# Substitutions in a nanobody designed against a bacterial molybdopterin-binding protein

Target, a bacterial molybdopterin-binding protein (possibly a single domain): MMQKLIPLLFLCALVGCASSPSDKGAILIDGDLRHSRQWTAAMIESELASDIRIVNHATRDGAVSLRAIPLSSLVRLAEPRIDDSKKNHALAFAVVVSATDGYSAVFTYDEVVPFRDAPDYVYLAFAEAGGPLPPKYAPARLVLESAKGDARKMYAVDHIRVVDLADSRSAAQP

Starting nanobody, numbered sequentially along the chain: EVQLVESGGGLVQAGGSLRLSCVASGITISNSGLAWYRQPPGNERDWVATIINEYTAYADSVKGRFTVSRDNAKNTLYLQMNSLEPEDTATYYCWDLTKNIWGQGTLVTVSS

Backbone model:
């Protein structure tokens, strides 16, 4: 009896690590960009500390304070394959944000990476102010700053895909 | 079952106008990214226009002449094409970015 429980616990550790193509607390960023990467809350805390903001998110039970970064912080580091020699190439880019259950929302590149000094609109919350996100909302919540009526907010975000719509190969890909 | 069905193509003289429709079924287009592409005869499929939420973007070759829009109540995407040129001759396809689903296409022929 006890030896079967011990192997089960040992197997759960091994199987849990081996069964996830991405870390369960990680957010994958990939697509038409130079630097695909998986990001965890710990990596954001250590590498993007200066970008962290406190954002307030309204719920039915009041407000919750979240620790978040601009989504532009991740997208800029990934270096989208924008060809500056082509006029307005960035306008043909889209950003697809997906949750663990496959729900997706689409943003323009300009909504995610604002031009010059425009304020950020799209934030990725990776923790609550007092601790980690509850498991229901992990790995991240998508928070839209000043976006009254915008239905694209979501939780359990684990994937950010940057797509060049002007590249016919990217449009043909699943 | 998810389908996109284009219509409104045909023969038009240079300088004329056409409006293409793309009716969606099995999805709700209001939260999707939608786009028009075109395939000129003997050529690859080229991006024409995109609508995401209220934002629109256009290929340089059609900017100022084409307008993409949608009617969420009819679950329909539109492409208004004005000042048509022979170089606009192509099969026009609508595409849902999030589902990666294409329509069957509608042929537009612009005579000189």
């Amino acid at each position: 009896m006890m030896q079967k429980l011990i192997p089960l616990l040992f197997l759960c550790a091994l199987v849990g690590c081996a069964s996830s193509p991405s870390d369960k607390g990680a957010i994958l960023i990939d697509g038409d960009l130079r630097h695909s990467r998986q990001w965890t809350a710990a990596m954001i805390e250590s590498e993007l500390a200066s970008d962290i903001r406190i954002v307030n998110h309204a719920t039915r039970d009041g407000a919750v304070s979240l620790r978040a970064i601009p989504l532009s912080s991740l997208v800029r580091l990934a270096e989208p394959r924008i060809d500056d020699s082509k006029k307005n190439h960035a306008l043909a880019f889209a950003v697809v944000v997906s949750a663990t259950d496959g729900y997706s929302a689409v943003f323009t590149y300009d909504e995610v990476v604002p031009f010059r000094d425009a304020p950020d609109y799209v934030y990725l919350a990776f923790a609550e102010a007092g601790g980690p996100l509850p498991p229901k909302y992990a790995p991240a919540r998508l928070v839209l700053e000043s976006a009254k009526g915008d239905a694209r907010k979501m939780y359990a975000v684990d994937h950010i895909r940057v797509v060049d719509l002007a590249d016919s190969r990217s449009a043909a890909q699943p | 079952e998810v389908q996109l069905v284009e219509s409104g193509g045909g023969l038009v003289q240079a300088g004329g106008s056409l409006r293409l429709s793309c009716v969606a079924s099995g999805i709700t287009i209001s939260n999707s990214g939608l786009a028009w592409y075109r395939q000129p005869p003997g050529n690859e499929r080229d991006w024409v226009a995109t609508i995401i939420n209220e934002y629109t973007a256009y290929a340089d070759s059609v900017k100022g002449r084409f307008t993409v829009s949608r009617d969420n109540a009819k679950n329909t995407l539109y492409l208004q094409m004005n000042s048509l040129e022979p170089e606009d001759t192509a099969t026009y396809y609508c595409w849902d970015l999030t589902k990666n689903i294409w329509g069957q296409g509608t042929l537009v022929t612009v005579s000189s």

Nothing was tested in the laboratory, and all structures and effects on binding are model predictions.

## CDR2 and the surface around target Thr108

Trial 1 combined p.Ile52Leu and p.Tyr55Phe in CDR2 with p.Asn100Arg in CDR3. Ile52 had rested on target strand residues Val106, Phe107 and Thr108, Tyr55 had touched Thr108, and Asn100 had grazed target Ala171 and Ala172. The variant scored below the starting design, which remained the current lead. It could not be placed reliably on the target, so no contacts explained the result.

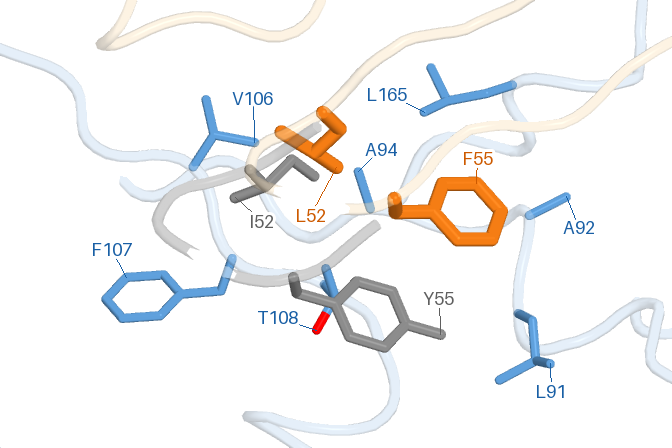
Binder p.Ile52Leu and p.Tyr55Phe near target Val106, Phe107 and Thr108, with old side chains in gray, new ones in orange and target residues in blue. Here and below, any dashes link polar atoms that lie close in one sampled model; the discussion ignores those that don't recur across predictions.

Trial 2 introduced p.Ala57His in CDR2, where alanine had only brushed target Leu91. This was predicted to improve binding greatly, and the variant became the current lead. His57 lay against both Leu91 and target Thr108, suggesting that the ring filled space a methyl group had left empty.

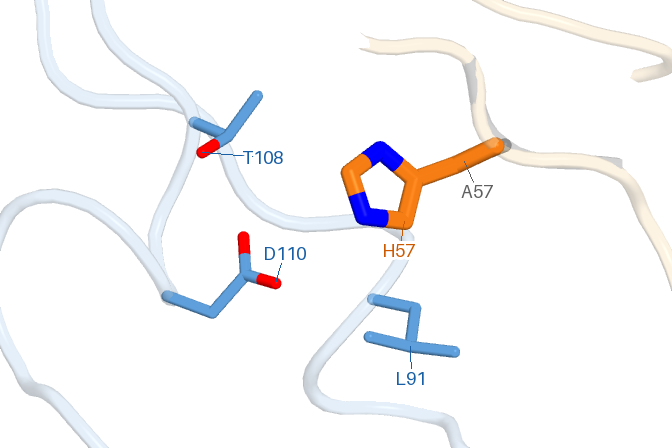
Binder p.Ala57His beside target Leu91, Thr108 and Asp110.

## The hydrophobic patch at target Val106 and Leu165

Trial 3 made the substitutions p.Thr50Pro, p.Asn53Leu and p.Leu97Ile. In CDR2, Thr50 had contacted target Leu165 and Asn53 target Arg152, while Leu97 in CDR3 had spanned target Val106 and Leu165. The set was computed to be strongly unfavorable. Pro50 and Leu53 kept the same partners, but Ile97 lost Val106, the binder shifted, and its framework Trp47 left Leu165. Poorer coverage of this nonpolar patch was a plausible cause.

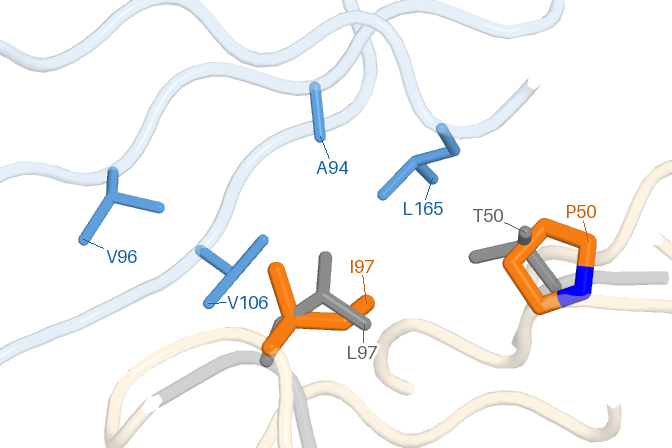
Binder p.Leu97Ile and p.Thr50Pro with target Ala94, Val96, Val106 and Leu165.

Trial 4 paired p.Leu97Ile with p.Gly33Met in CDR1, where glycine had made marginal contact with target Val106. The pair scored far below the current lead. Met33 reached both target partners of the former Leu97, Val106 and Leu165, while Ile97 touched target Val163 instead. The methionine may have crowded CDR3 off the patch, although isoleucine could itself have fitted poorly.

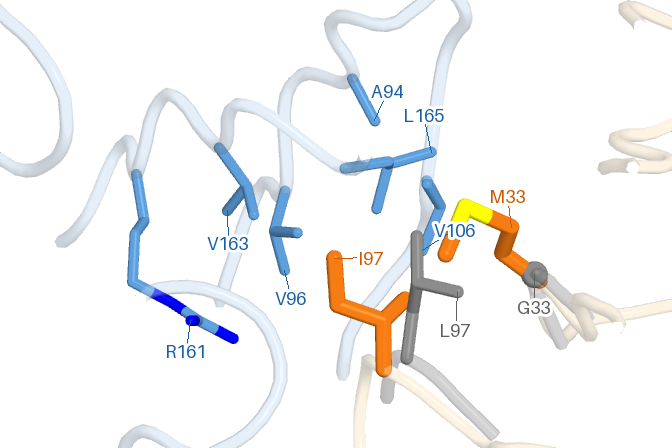
Binder p.Leu97Ile and p.Gly33Met among target Val106, Val163 and Leu165.

## The CDR2 tip and its charged surroundings

In trial 5, p.Asn53Arg and p.Tyr55Arg replaced an asparagine lying against target Arg152 and a tyrosine lying against target Thr108 and Glu111. Together they were predicted to be beneficial and were carried forward. Arg53 formed a salt bridge with target Asp150, Arg55 formed salt bridges with target Asp110 and Glu111, and binder His57 gained a hydrogen bond to Asp110. Pairing with these carboxylates apparently outweighed the nearness of Arg53 to the like-charged Arg152.

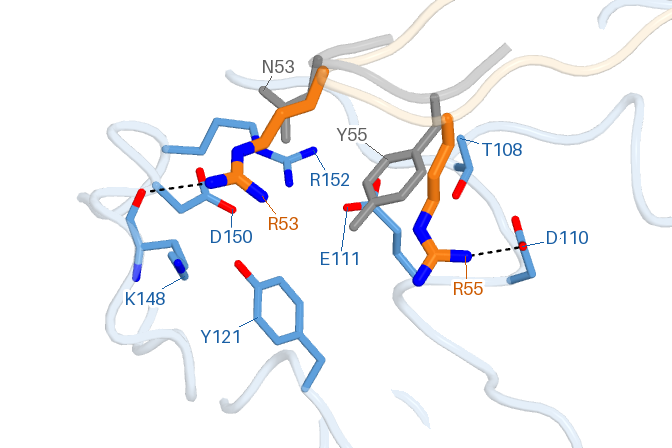
Binder p.Asn53Arg and p.Tyr55Arg near target Asp110, Glu111, Asp150 and Arg152.

Trial 6 tested p.Asn31Ile in CDR1 with p.Arg53Thr. Asn31 had skimmed target Ala151, and Arg53 had engaged target Asp150 and Arg152. The combination was predicted to impair binding. Ile31 made only glancing contact with target Tyr103 and Ala151, and Thr53 retained Arg152 alone. The missing salt bridge was the likelier cost.

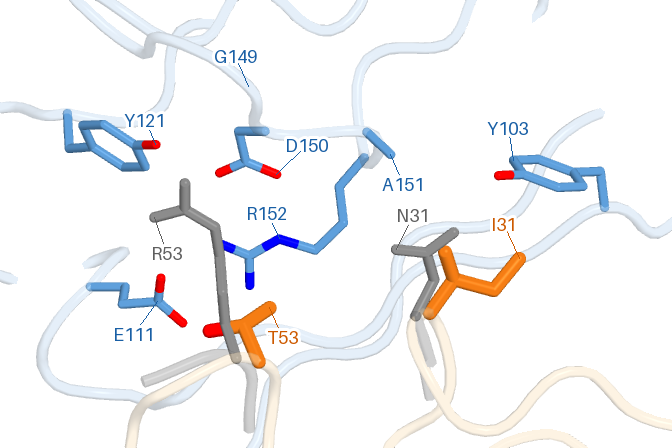
Binder p.Arg53Thr and p.Asn31Ile with target Tyr103, Asp150, Ala151 and Arg152.

Trial 7 consisted of p.Arg53Gly alone, at the residue paired with target Asp150. It scored below the current lead. Gly53 had no persistent target contact. This isolated change indicated that the arginine was worth having despite the neighboring positive charge, although glycine may also have loosened the loop.

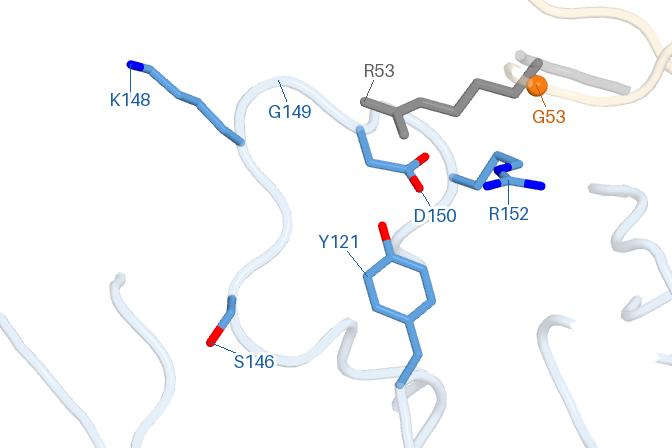
Binder p.Arg53Gly opposite target Gly149, Asp150 and Arg152.

Trial 8 joined p.Arg53Tyr to p.Leu97Pro, altering the partner of target Asp150 and the leucine over target Val106 and Leu165. The result was computed to be unfavorable. Tyr53 still touched target Asp150 and Arg152 but offered no charge, and binder Arg55 lost its salt bridge to target Glu111. Pro97 kept Val106 and made a backbone hydrogen bond to target Arg161, but gave up Leu165. Either the lost charge pairs or the reduced nonpolar contact could have been responsible.

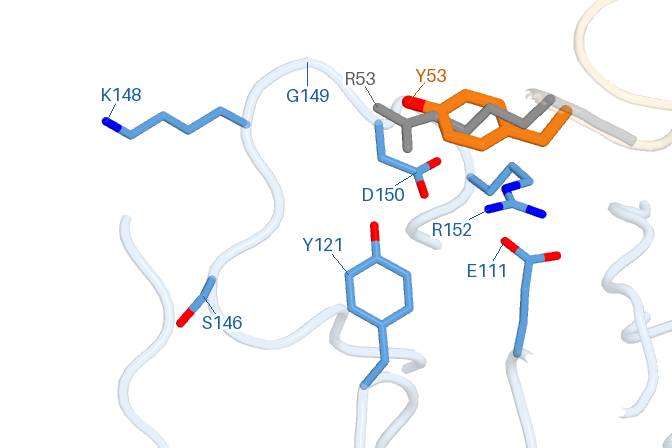
Binder p.Arg53Tyr near target Glu111, Asp150 and Arg152.

Trial 9 applied p.Ile52Asp, p.Arg53Glu and p.Arg55Gln to the isoleucine on the target Val106–Thr108 strand and the arginines facing target Asp150, Asp110 and Glu111. These were predicted to be severely deleterious. No dependable binding orientation emerged. Chemically, acids would be expected to suit neither the largely nonpolar strand nor the nearby carboxylates.

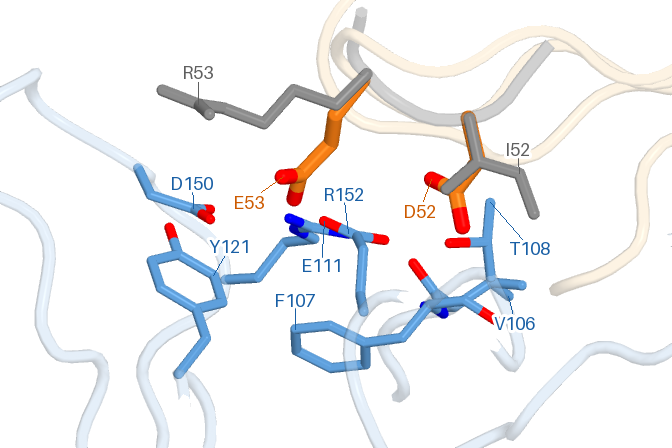
Binder p.Ile52Asp and p.Arg53Glu, superposed on the earlier design's pose, near target Val106, Thr108, Glu111 and Asp150.

Trial 10 comprised p.Gly33Leu, p.Arg53Gln and p.Arg55Asn. Gly33 had been at the edge of target Val106, and both arginines had been paired with target acids. The variant scored far below the current lead. Gln53 touched target Arg152 and Asn55 hydrogen-bonded to target Glu111, but the salt bridges were gone. Leu33 occupied target Val106 and Leu165, while binder Leu97 left them for target Val96. This echoed Met33 and suggested competition with Leu97 for the same space.

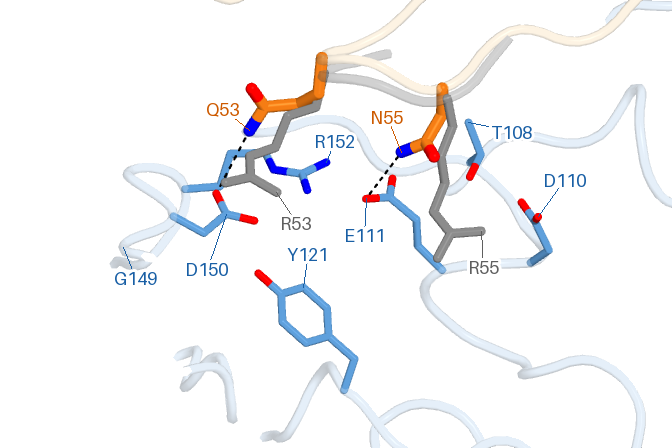
Binder p.Arg53Gln and p.Arg55Asn with target Asp110, Glu111, Asp150 and Arg152.

Trial 11 combined p.Ile52Leu, on the target Val106–Thr108 strand, with p.Arg53Asn, opposite target Asp150 and Arg152. This was predicted to impair binding markedly. Leu52 lost target Phe107, and Asn53 hydrogen-bonded to target Glu111 and the Val106 backbone. The binder shifted, and its Trp47 left target Ala92. Several new hydrogen bonds apparently failed to offset the lost salt bridge and altered fit.

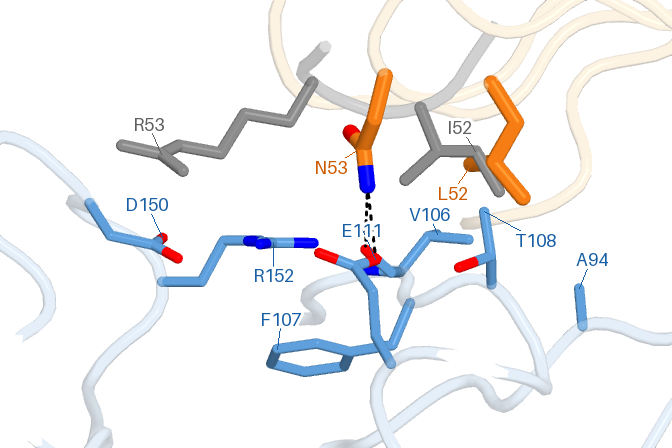
Binder p.Arg53Asn and p.Ile52Leu near target Val106, Phe107, Thr108, Glu111 and Asp150.

## The central contacts and the flanking CDR1 loop

Trial 12 introduced p.Arg53Phe, p.His57Tyr and p.Thr98Tyr. Arg53 had paired with target Asp150, and His57 had contacted target Leu91, Thr108 and Asp110. Thr98 in CDR3 had touched target Val106 and made a backbone hydrogen bond to target Ser104. The set was computed to be highly unfavorable. The modelled placement was too uncertain to show whether added bulk or lost polar interactions mattered more.

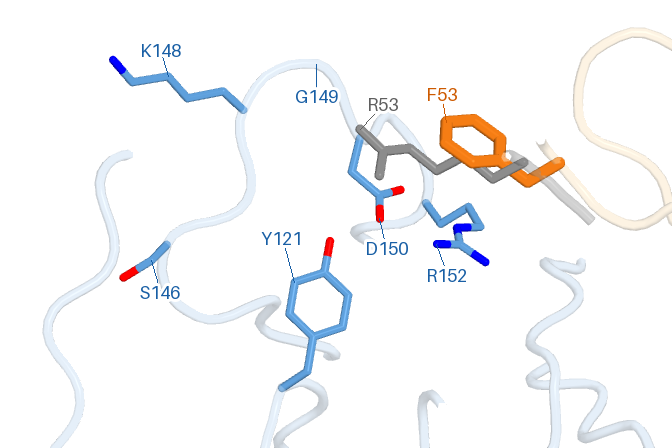
Binder p.Arg53Phe beside target Lys148, Asp150 and Arg152.

In trial 13, p.Asn31Asp changed a residue grazing target Ala151, and p.Leu97Ser changed the leucine covering target Val106 and Leu165. The pair was predicted to be deleterious. Asp31 only skirted target Ser104 to Val106, while Ser97 kept Leu165 and made a backbone hydrogen bond to target Arg161. The binder moved, its Tyr37 gained hydrogen bonds to the target backbone, and its Trp47 lost target Ala92 and Leu165. Serine was probably too small and polar for this patch.

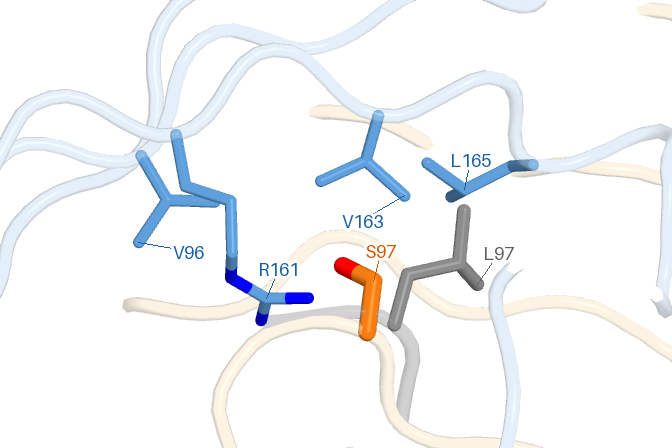
Binder p.Leu97Ser, with the old binder superposed on the new pose, near target Val96, Arg161, Val163 and Leu165.

Trial 14 tested p.Arg53Asp with p.His57Gly, replacing the partner of target Asp150 and the ring lodged against target Leu91, Thr108 and Asp110. Predicted binding was substantially impaired. Asp53 formed a salt bridge with target Arg152 but lay near the like-charged target Glu111, and Gly57 made no stable contact. Given trial 2, losing the histidine probably contributed, so the charge reversal could not be judged separately.

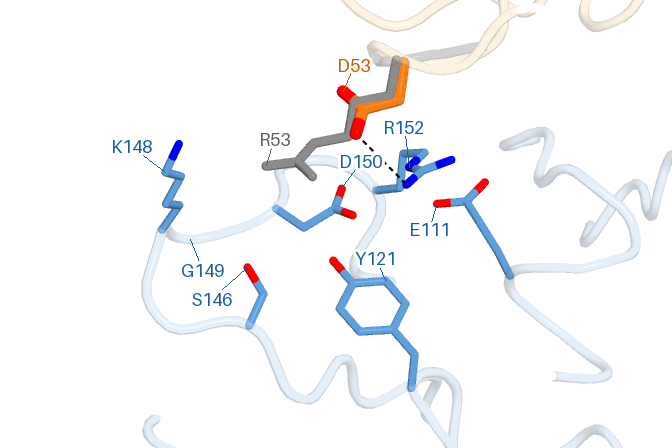
Binder p.Arg53Asp among target Glu111, Asp150 and Arg152.

Trial 15 combined p.Asn31Asp, p.Ser32His and p.Ile52Val. Asn31 had brushed target Ala151, Ser32 had lacked a regular partner, and Ile52 had lain along target Val106, Phe107 and Thr108. The variant scored above the current lead and replaced it. Val52 kept Val106 and Thr108, Asp31 lightly touched Ala151 and target Arg152, and His32 stayed free of steady contact. Binder Trp102 gained a hydrogen bond to the target Ala172 backbone, while binder Arg55 lost its salt bridge to target Glu111. These contacts did not clearly explain the gain, and no substitution could be credited individually.

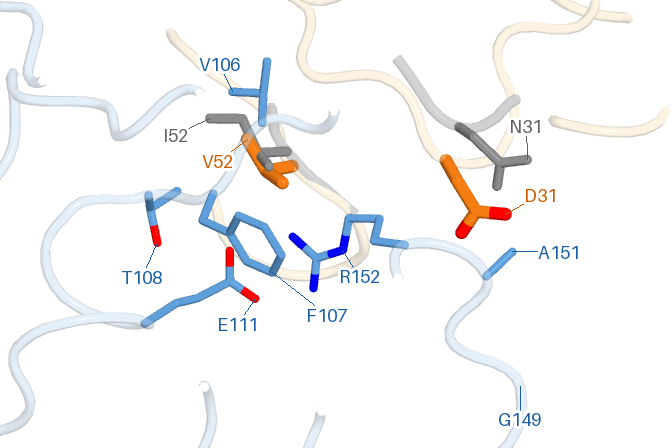
Binder p.Ile52Val and p.Asn31Asp near target Val106, Thr108, Ala151 and Arg152.

## The interface as a whole

The best design carried p.Asn31Asp, p.Ser32His, p.Ile52Val, p.Asn53Arg, p.Tyr55Arg and p.Ala57His. It scored far above the starting nanobody, with a confidently predicted interface.

Final sequence: EVQLVESGGGLVQAGGSLRLSCVASGITISDHGLAWYRQPPGNERDWVATIVRERTHYADSVKGRFTVSRDNAKNTLYLQMNSLEPEDTATYYCWDLTKNIWGQGTLVTVSS

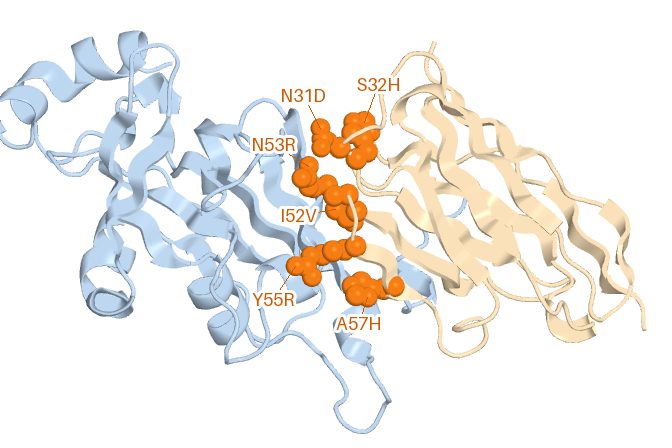
The final complex, with the target in pale blue, the binder in pale orange and side chains differing from the start as orange spheres.

The predictions favored a nonpolar core bordered by positive charge. In the core, binder Trp47, Thr50 and Leu97 covered target Leu165, and Leu97 and a β-branched residue at 52 (Val or Ile) covered target Val106. Binder Tyr37, Thr98 and Trp102 added hydrogen bonds to the target backbone. At the border, the model favored histidine at binder position 57, against target Leu91, Thr108 and Asp110, and arginines at 53 and 55, facing target Asp150 and Asp110.

The predictions argued against replacing binder Arg53, His57 or Leu97, enlarging Gly33, or putting leucine or aspartate at 52. Most of these warnings came from combined substitutions, and only the benefits of His57 over alanine and Arg53 over glycine were computed in isolation.